Target, a bacterial polymerase nucleotidyl transferase domain-containing protein: MKKKTQYISQLIRSYVNLIDPKSDVILYGSRARGDENKESDWDILILTDYPVDLQKERLFREKLYDLELETEEPFSIFIYPKIDWFSKQSITPFFNNVSREGIRI

Starting nanobody (VHH): QVQLQESGGGLVQPGGSLRLSCAASGFTSGYYVMSWVRQAPGEGREWVSSIVNEDGSTYYADSVKGRFTIARDNVKNTLYLLMDSLKSDDTAVYYCARKSLYVIGGESDYWGQGTQVTVSS

The predicted pose of the binder on its target:
């Protein structure tokens, strides 16, 4: 893992911990594969042990938006309950791509 | 290559029980999820239950919660679905699936051939 990827991933994990340290956080996409360019998004998946309503989703997004501003790095964020991830999503191309290329941070 | 083979399906009356087995052969280490997915005639696939190998966490669809139990025997490399209190709505072909998690260059999904469960009075 590149030094920048390791550094930004540690910050993402730390910021998510302020909301839910038990959640899984998966980095996927070009930053996880190592074939990114300078303008590539950081593709972030957050998996929770509970349903995610609009208020909870906003907490995650706002905290990571703070990090996005501080680092000047573009984030792309998906948030799913594990029940949804391991059920309906588990048969989708998205699940397959994240499973094959993602890194749990 | 991982190969999956389901067994234990059959005809059962409402309120009855069945135990499905999914024998896995081939490479089975790493971080992965195993699932039971069912498909009734003329319908899409419906997720039933999953177990994550790393921590043993289990997940169930609301339609089967409290009636079905997923379990894994790591010595036999076999996944089970214990189905109790069966209803006619449970009639379907039941598939076993295995997906590797978060592994760069990881393997394709693995699916078994399915086993028929018919609940009829």
């Amino acid at each position: 893992m590149k030094k920048k990827t390791q550094y930004i991933s540690q910050l993402i994990r730390s910021y998510v911990n302020l909301i839910d340290p038990k959640s899984d956080v998966i980095l996927y996409g070009s930053r996880a594969r190592g074939d990114e360019n300078k303008e590539s998004d950081w593709d972030i998946l957050i998996l929770t042990d509970y349903p995610v309503d609009l208020q909870k989703e906003r907490l995650f997004r706002e905290k990571l938006y703070d990090l996005e501003l501080e680092t000047e790095e573009p984030f792309s964020i998906f948030i799913y309950p594990k029940i949804d991830w391991f059920s309906k999503q588990s048969i989708t191309p998205f699940f397959n791509n994240v499973s094959r290329e993602g890194i749990r941070i | 290559q991982v190969q999956l083979q389901e067994s234990g399906g059959g005809l059962v009356q409402p309120g009855g029980s069945l135990r499905l087995s999914c024998a896995a052969s081939g490479f089975t280490s790493g971080y992965y999820v195993m699932s039971w997915v069912r498909q009734a005639p003329g319908e899409g696939r419906e997720w039933v239950s999953s177990i994550v190998n790393e921590d043993g966490s289990t997940y169930y669809a609301d339609s089967v919660k409290g009636r079905f139990t997923i379990a894994r025997d790591n010595v036999k490399n076999t996944l089970y679905l214990l189905m109790d209190s069966l209803k006619s709505d449970d009639t379907a072909v039941y598939y076993c699936a295995r997906k590797s998690l978060y592994v760069i260059g990881g393997e394709s999904d693995y699916w078994g051939q399915g086993t028929q469960v018919t609940v009829s009075s």

The site was largely helical. It ran from target I83, F86 and F95 through N96, S99 and R100 to a loop carrying G102, I103 and R104, with I26 on a nearby strand. The nanobody met it mainly with CDR2 and CDR3.

Nothing was measured in a lab, so every structure and outcome here is a computer prediction. Numbering is sequential along each chain, not an antibody scheme. Each variant was built on and compared with the reference, meaning the best design up to that point.

The first variant combined V52K and E54D in CDR2. Binder V52 had rested against target F86, and binder E54 had formed a salt bridge with target R104. The pair ranked far worse than the start and gave no reliable pose. A charged lysine may have suited the aromatic surface poorly, or the shorter aspartate may have fallen short of the arginine, but the effects could not be separated.

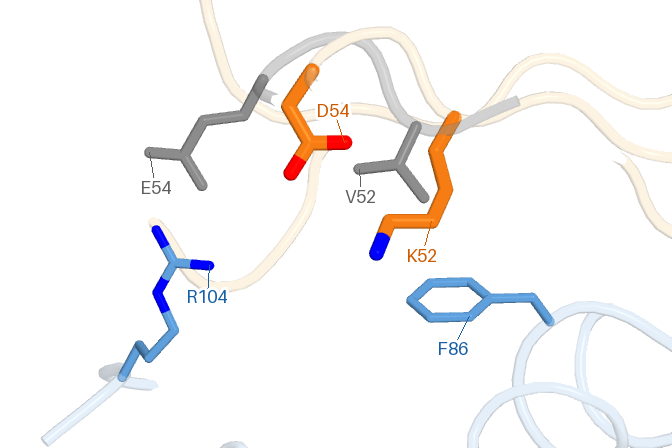
V52K and E54D near target F86 and R104, with old side chains in gray, new ones in orange and target residues in blue. Here and below, any dashes link polar atoms that lie close in one sampled model; the description keeps to bonds found in a majority of the models.

G105W put a tryptophan in CDR3 where glycine had only grazed target R100. It was predicted to bind much more weakly, and its placement on the target was uncertain. The loop probably lacked room for the ring or needed a backbone shape that glycine adopts most easily.

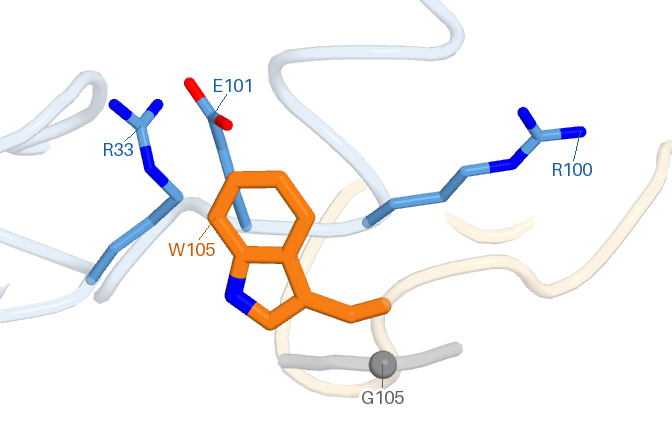
G105W laid onto the reference pose, with target R33, R100 and E101.

L101F and E107Y came together in CDR3. The leucine had lain against target F86 and F95, while the glutamate had no consistent partner. This variant ranked worse, with no dependable contacts to inspect. A larger, stiffer ring may have crowded the target's phenylalanines, though E107Y could also have contributed.

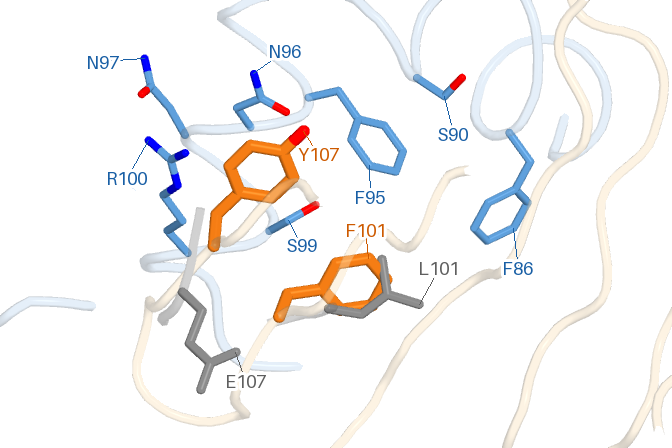
L101F and E107Y overlaid on the reference pose, with target residues including F86, F95, N96 and R100.

Y102N was paired with D109T. Binder Y102 had contacted target I26, V98 and S99, hydrogen bonded to target W85, and shared a backbone hydrogen bond with that same S99. Binder D109 had just brushed target N96. The substitutions were predicted to diminish binding sharply, and no convincing complex emerged. Losing the well-embedded tyrosine seemed the likelier cause, although this pair alone could not show it.

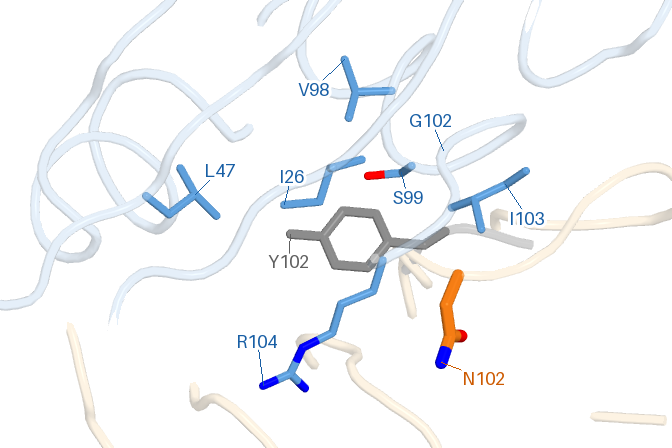
Y102N among target I26, L47, V98, S99 and neighboring residues.

Y59W enlarged a CDR2 aromatic that had leaned on target I83 and F86. It ranked worse than the reference and could not be placed with confidence. Tryptophan offers plenty of nonpolar surface, so the trouble may have been its size or shape.

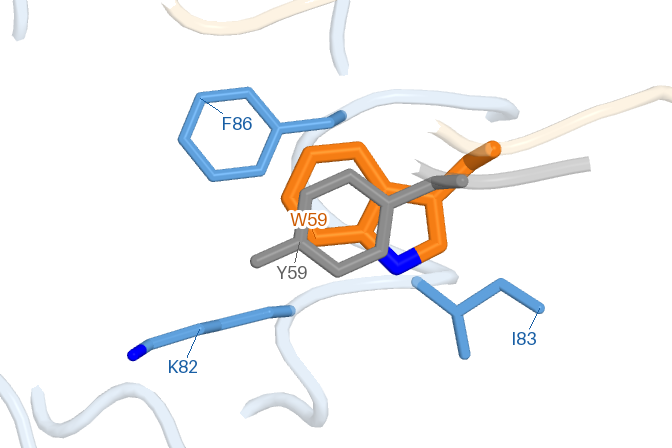
Y59W beside target K82, I83 and F86.

Y59Q replaced the same ring, next to target I83 and F86, with a flexible polar side chain. Binding was predicted to be weaker here too, and the pose was again unresolved. Together, the two substitutions suggested that this patch favored an aromatic of about tyrosine's size.

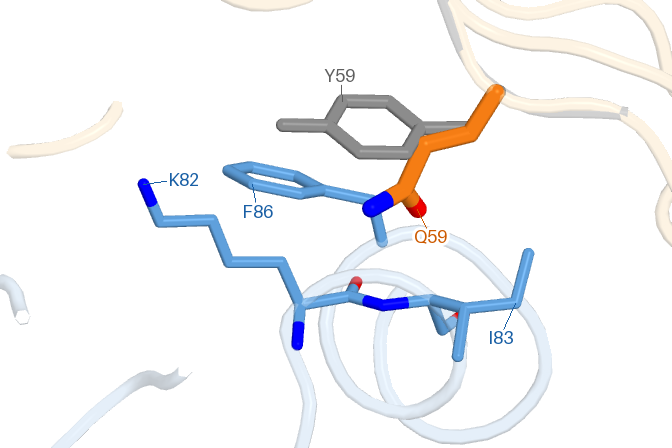
Y59Q superimposed on the reference pose, with target K82, I83 and F86.

E54D was then tried with V103P. The glutamate had paired with target R104, and the backbone of binder V103 had hydrogen bonded to that of target S99. The variant ranked worse and yielded no trustworthy pose. Proline lacks an amide hydrogen and restricts the backbone, so it could have disrupted that pairing. E54D was never tested alone, which left its share unknown.

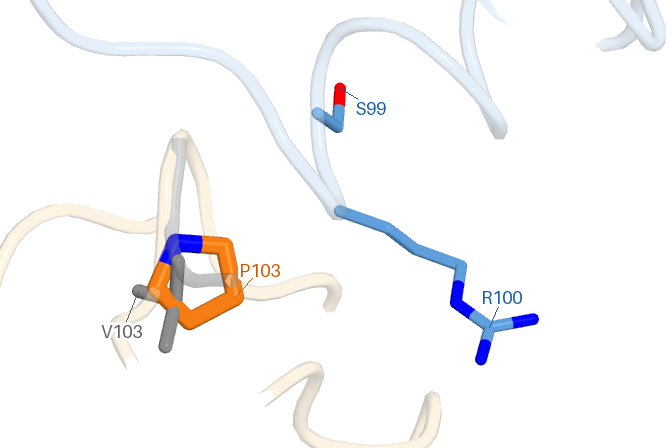
V103P next to target S99 and R100.

K99F and V103Y introduced two aromatics into CDR3. Binder K99 had lain along target F95 and hydrogen bonded to target N96 and the backbone of target S90, while binder V103 had made its backbone bond to target S99. Predicted binding was far weaker, with no reliable structure for the complex. Phenylalanine cannot replace lysine's side-chain hydrogen bonds, which was one plausible reason, and the bulk of the new tyrosine was another.

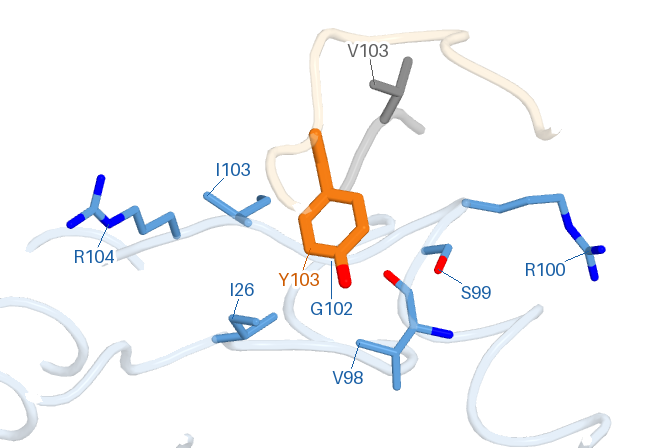
V103Y with target residues including V98, S99, R100 and G102.

I104G removed a CDR3 side chain that had touched target E101 and I103, at a position whose backbone had bonded to that of target R100. It was predicted to boost binding and became the reference. The new glycine made a backbone hydrogen bond with target G102, binder G106 made one with target R100, and binder K99 settled against target S99.

Some hydrogen bonds were lost in exchange: binder S50 to target F86, binder K99 to target S90, and binder V103 to target S99. Glycine may have let the loop fit the target's backbone well enough to outweigh those losses.

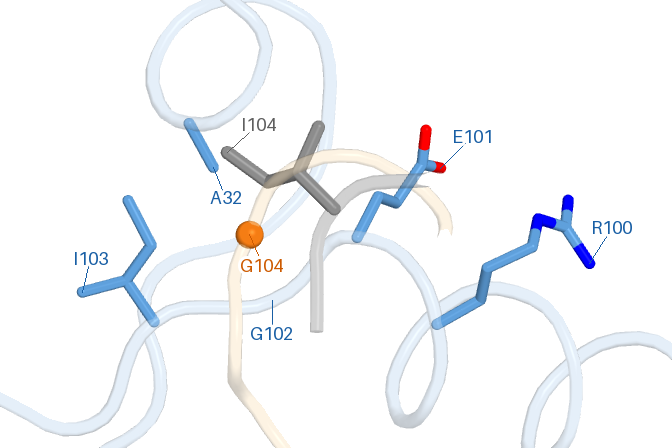
I104G near target A32, R100, E101, G102 and I103.

With I104G carried forward, Y102S shortened the tyrosine, which now touched target I103 and R104 as well as its earlier partners. This variant ranked far worse and had no credible pose. Serine keeps a hydroxyl, but it probably could neither reach target W85 nor fill the space by target I26 and V98. As a single substitution, it supported the suspicion about Y102N.

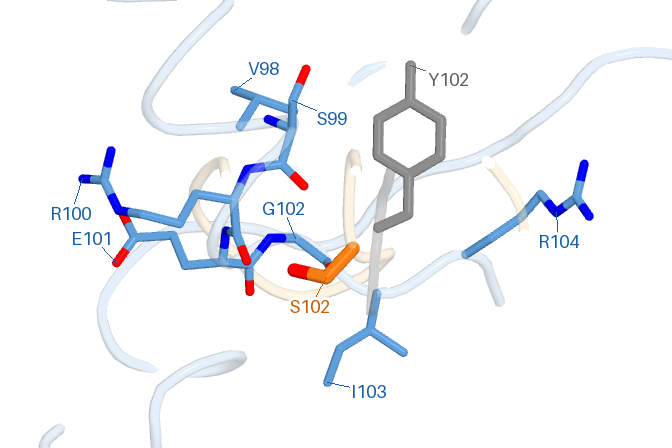
Y102S laid onto the reference pose, with target V98 through R104.

K99S and G106D were made together. Binder K99 had contacted target F95 and S99 and hydrogen bonded to target N96, and binder G106 had paired with the backbone of target R100. They were predicted to diminish binding greatly, leaving the new contacts uncertain. Both variants that removed this lysine fared badly, which hinted that it mattered, but each carried a second substitution. Here, aspartate might also have distorted the glycine-rich loop.

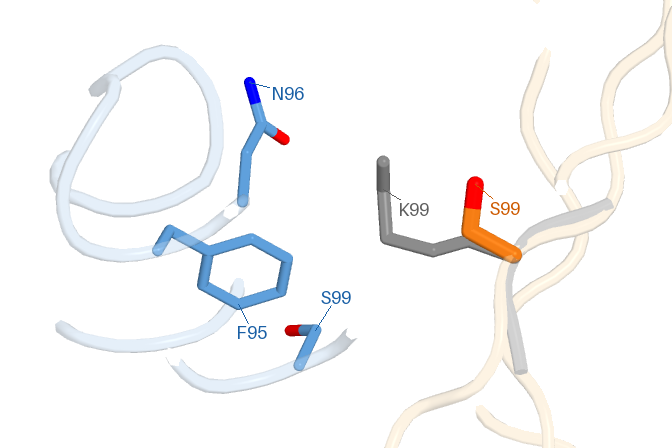
K99S overlaid on the reference pose, with target F95, N96 and S99.

S100E added a negative charge in CDR3, where serine had made only glancing contact with target S99 and R100. It ranked better and was kept alongside I104G. The glutamate itself merely skimmed target S99, so its own contacts did not explain the result.

Elsewhere, binder V33 gained contact with target F86 and F95, and binder S50 regained its bond to the backbone of target F86. Binder K99 lost contact with target S99, and binder G106 lost its bond to target R100. A small shift in how the nanobody sat may have been involved.

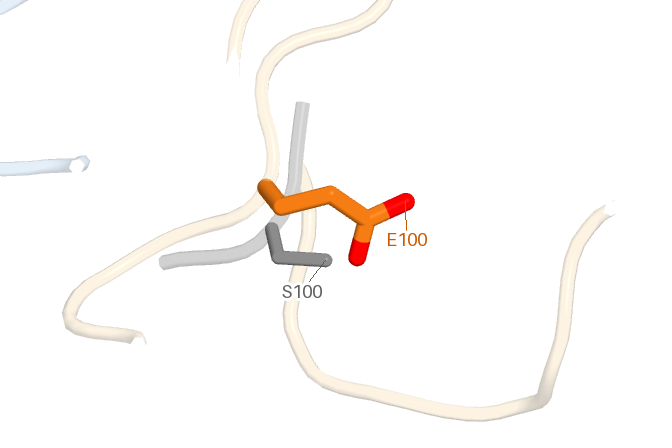
S100E, with no target residue close enough to be drawn.

S108W and D109G changed adjacent CDR3 positions. The serine had rested on target R100, and the aspartate had scarcely reached target N96. This variant was predicted to bind more tightly, so both substitutions joined the reference. The tryptophan spread across target N96, S99 and R100 and hydrogen bonded to that S99, while binder V33 and S50 lost their contacts with target F86. Broader coverage of the helix was a plausible reason, although this pair did not isolate it.

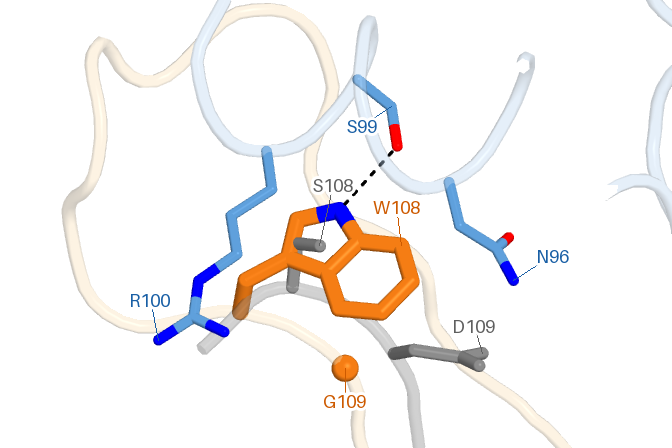
S108W and D109G beside target N96, S99 and R100.

E54W swapped the CDR2 glutamate, still salt bridged to target R104, for a large neutral ring. It ranked far worse, and no dependable pose was found. Tryptophan can stack against arginine, but here that apparently could not replace the charge pairing, and its bulk may have added to the cost.

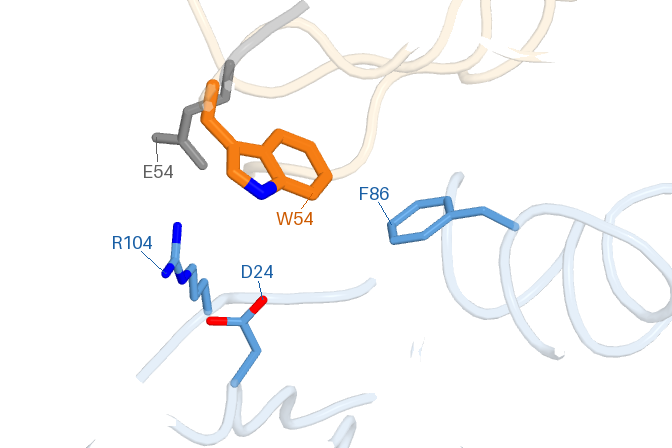
E54W with target D24, F86 and R104.

G104L put a side chain back where glycine had by now formed backbone hydrogen bonds with both target R100 and G102. It was predicted to bind more weakly. Leucine kept those bonds and touched target A32 and I103, but binder V33 lost contact with target F95, as did binder Y102 with target R104. Since isoleucine and leucine both ranked below glycine, bulk here may have bought local packing at the expense of the wider fit.

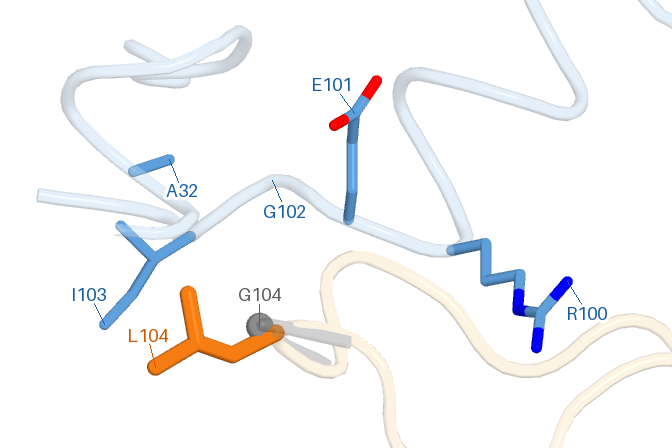
G104L near target A32 and R100 through I103.

W108S restored the original serine while keeping D109G, removing the ring that had covered target N96, S99 and R100. It ranked worse than the reference. Serine retained only the contact with target R100. This comparison isolated a benefit from the tryptophan, probably through its packing and hydrogen bond, while the separate effect of D109G stayed unknown.

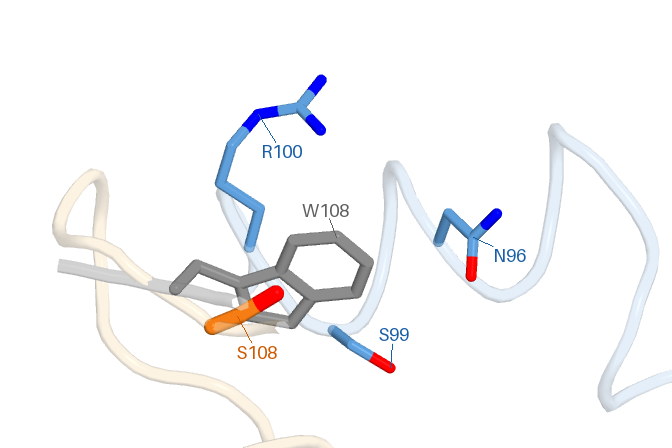
W108S beside target N96, S99 and R100.

The best design overall carried I104G, S100E, S108W and D109G. It ranked far better than the start, and its interface was predicted with confidence.

Final nanobody: QVQLQESGGGLVQPGGSLRLSCAASGFTSGYYVMSWVRQAPGEGREWVSSIVNEDGSTYYADSVKGRFTIARDNVKNTLYLLMDSLKSDDTAVYYCARKELYVGGGEWGYWGQGTQVTVSS

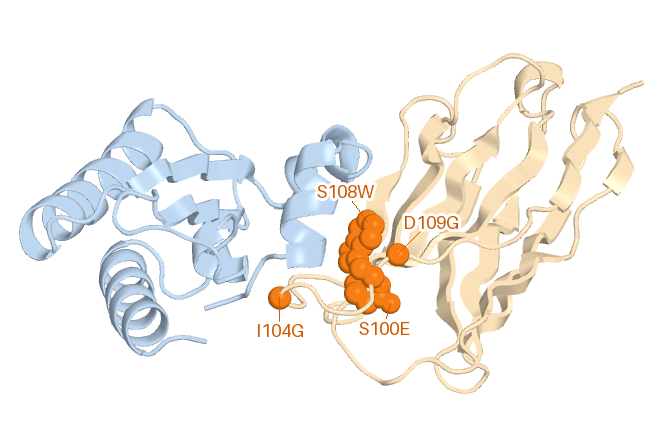
The whole final complex, with the target in pale blue, the binder in pale orange and side chains that differ from the start as orange spheres.

Against this target, the predictions favored well-fitted nonpolar side chains on the hydrophobic patches. On the binder, that meant tyrosine at 102 against target I26, V98 and W85, tyrosine at 59 against target I83 and F86, and probably leucine at 101 against target F86 and F95. They also favored tryptophan at binder 108 across target N96, S99 and R100, and glutamate at binder 54 opposite target R104. Glutamate at binder 100 was preferred for unclear reasons, and the case for lysine at binder 99 rested only on paired substitutions.

Along target S99 to G102, the modelled interface relied on backbone hydrogen bonds from binder residues 103 to 105, with glycine preferred at 104 and 105. The predictions argued against bulk at those glycines, small polar replacements for the interface aromatics, enlarging binder Y59, and trading the salt bridge for a ring. Less certainly, they also disfavored proline in the stretch that paired with the target's backbone.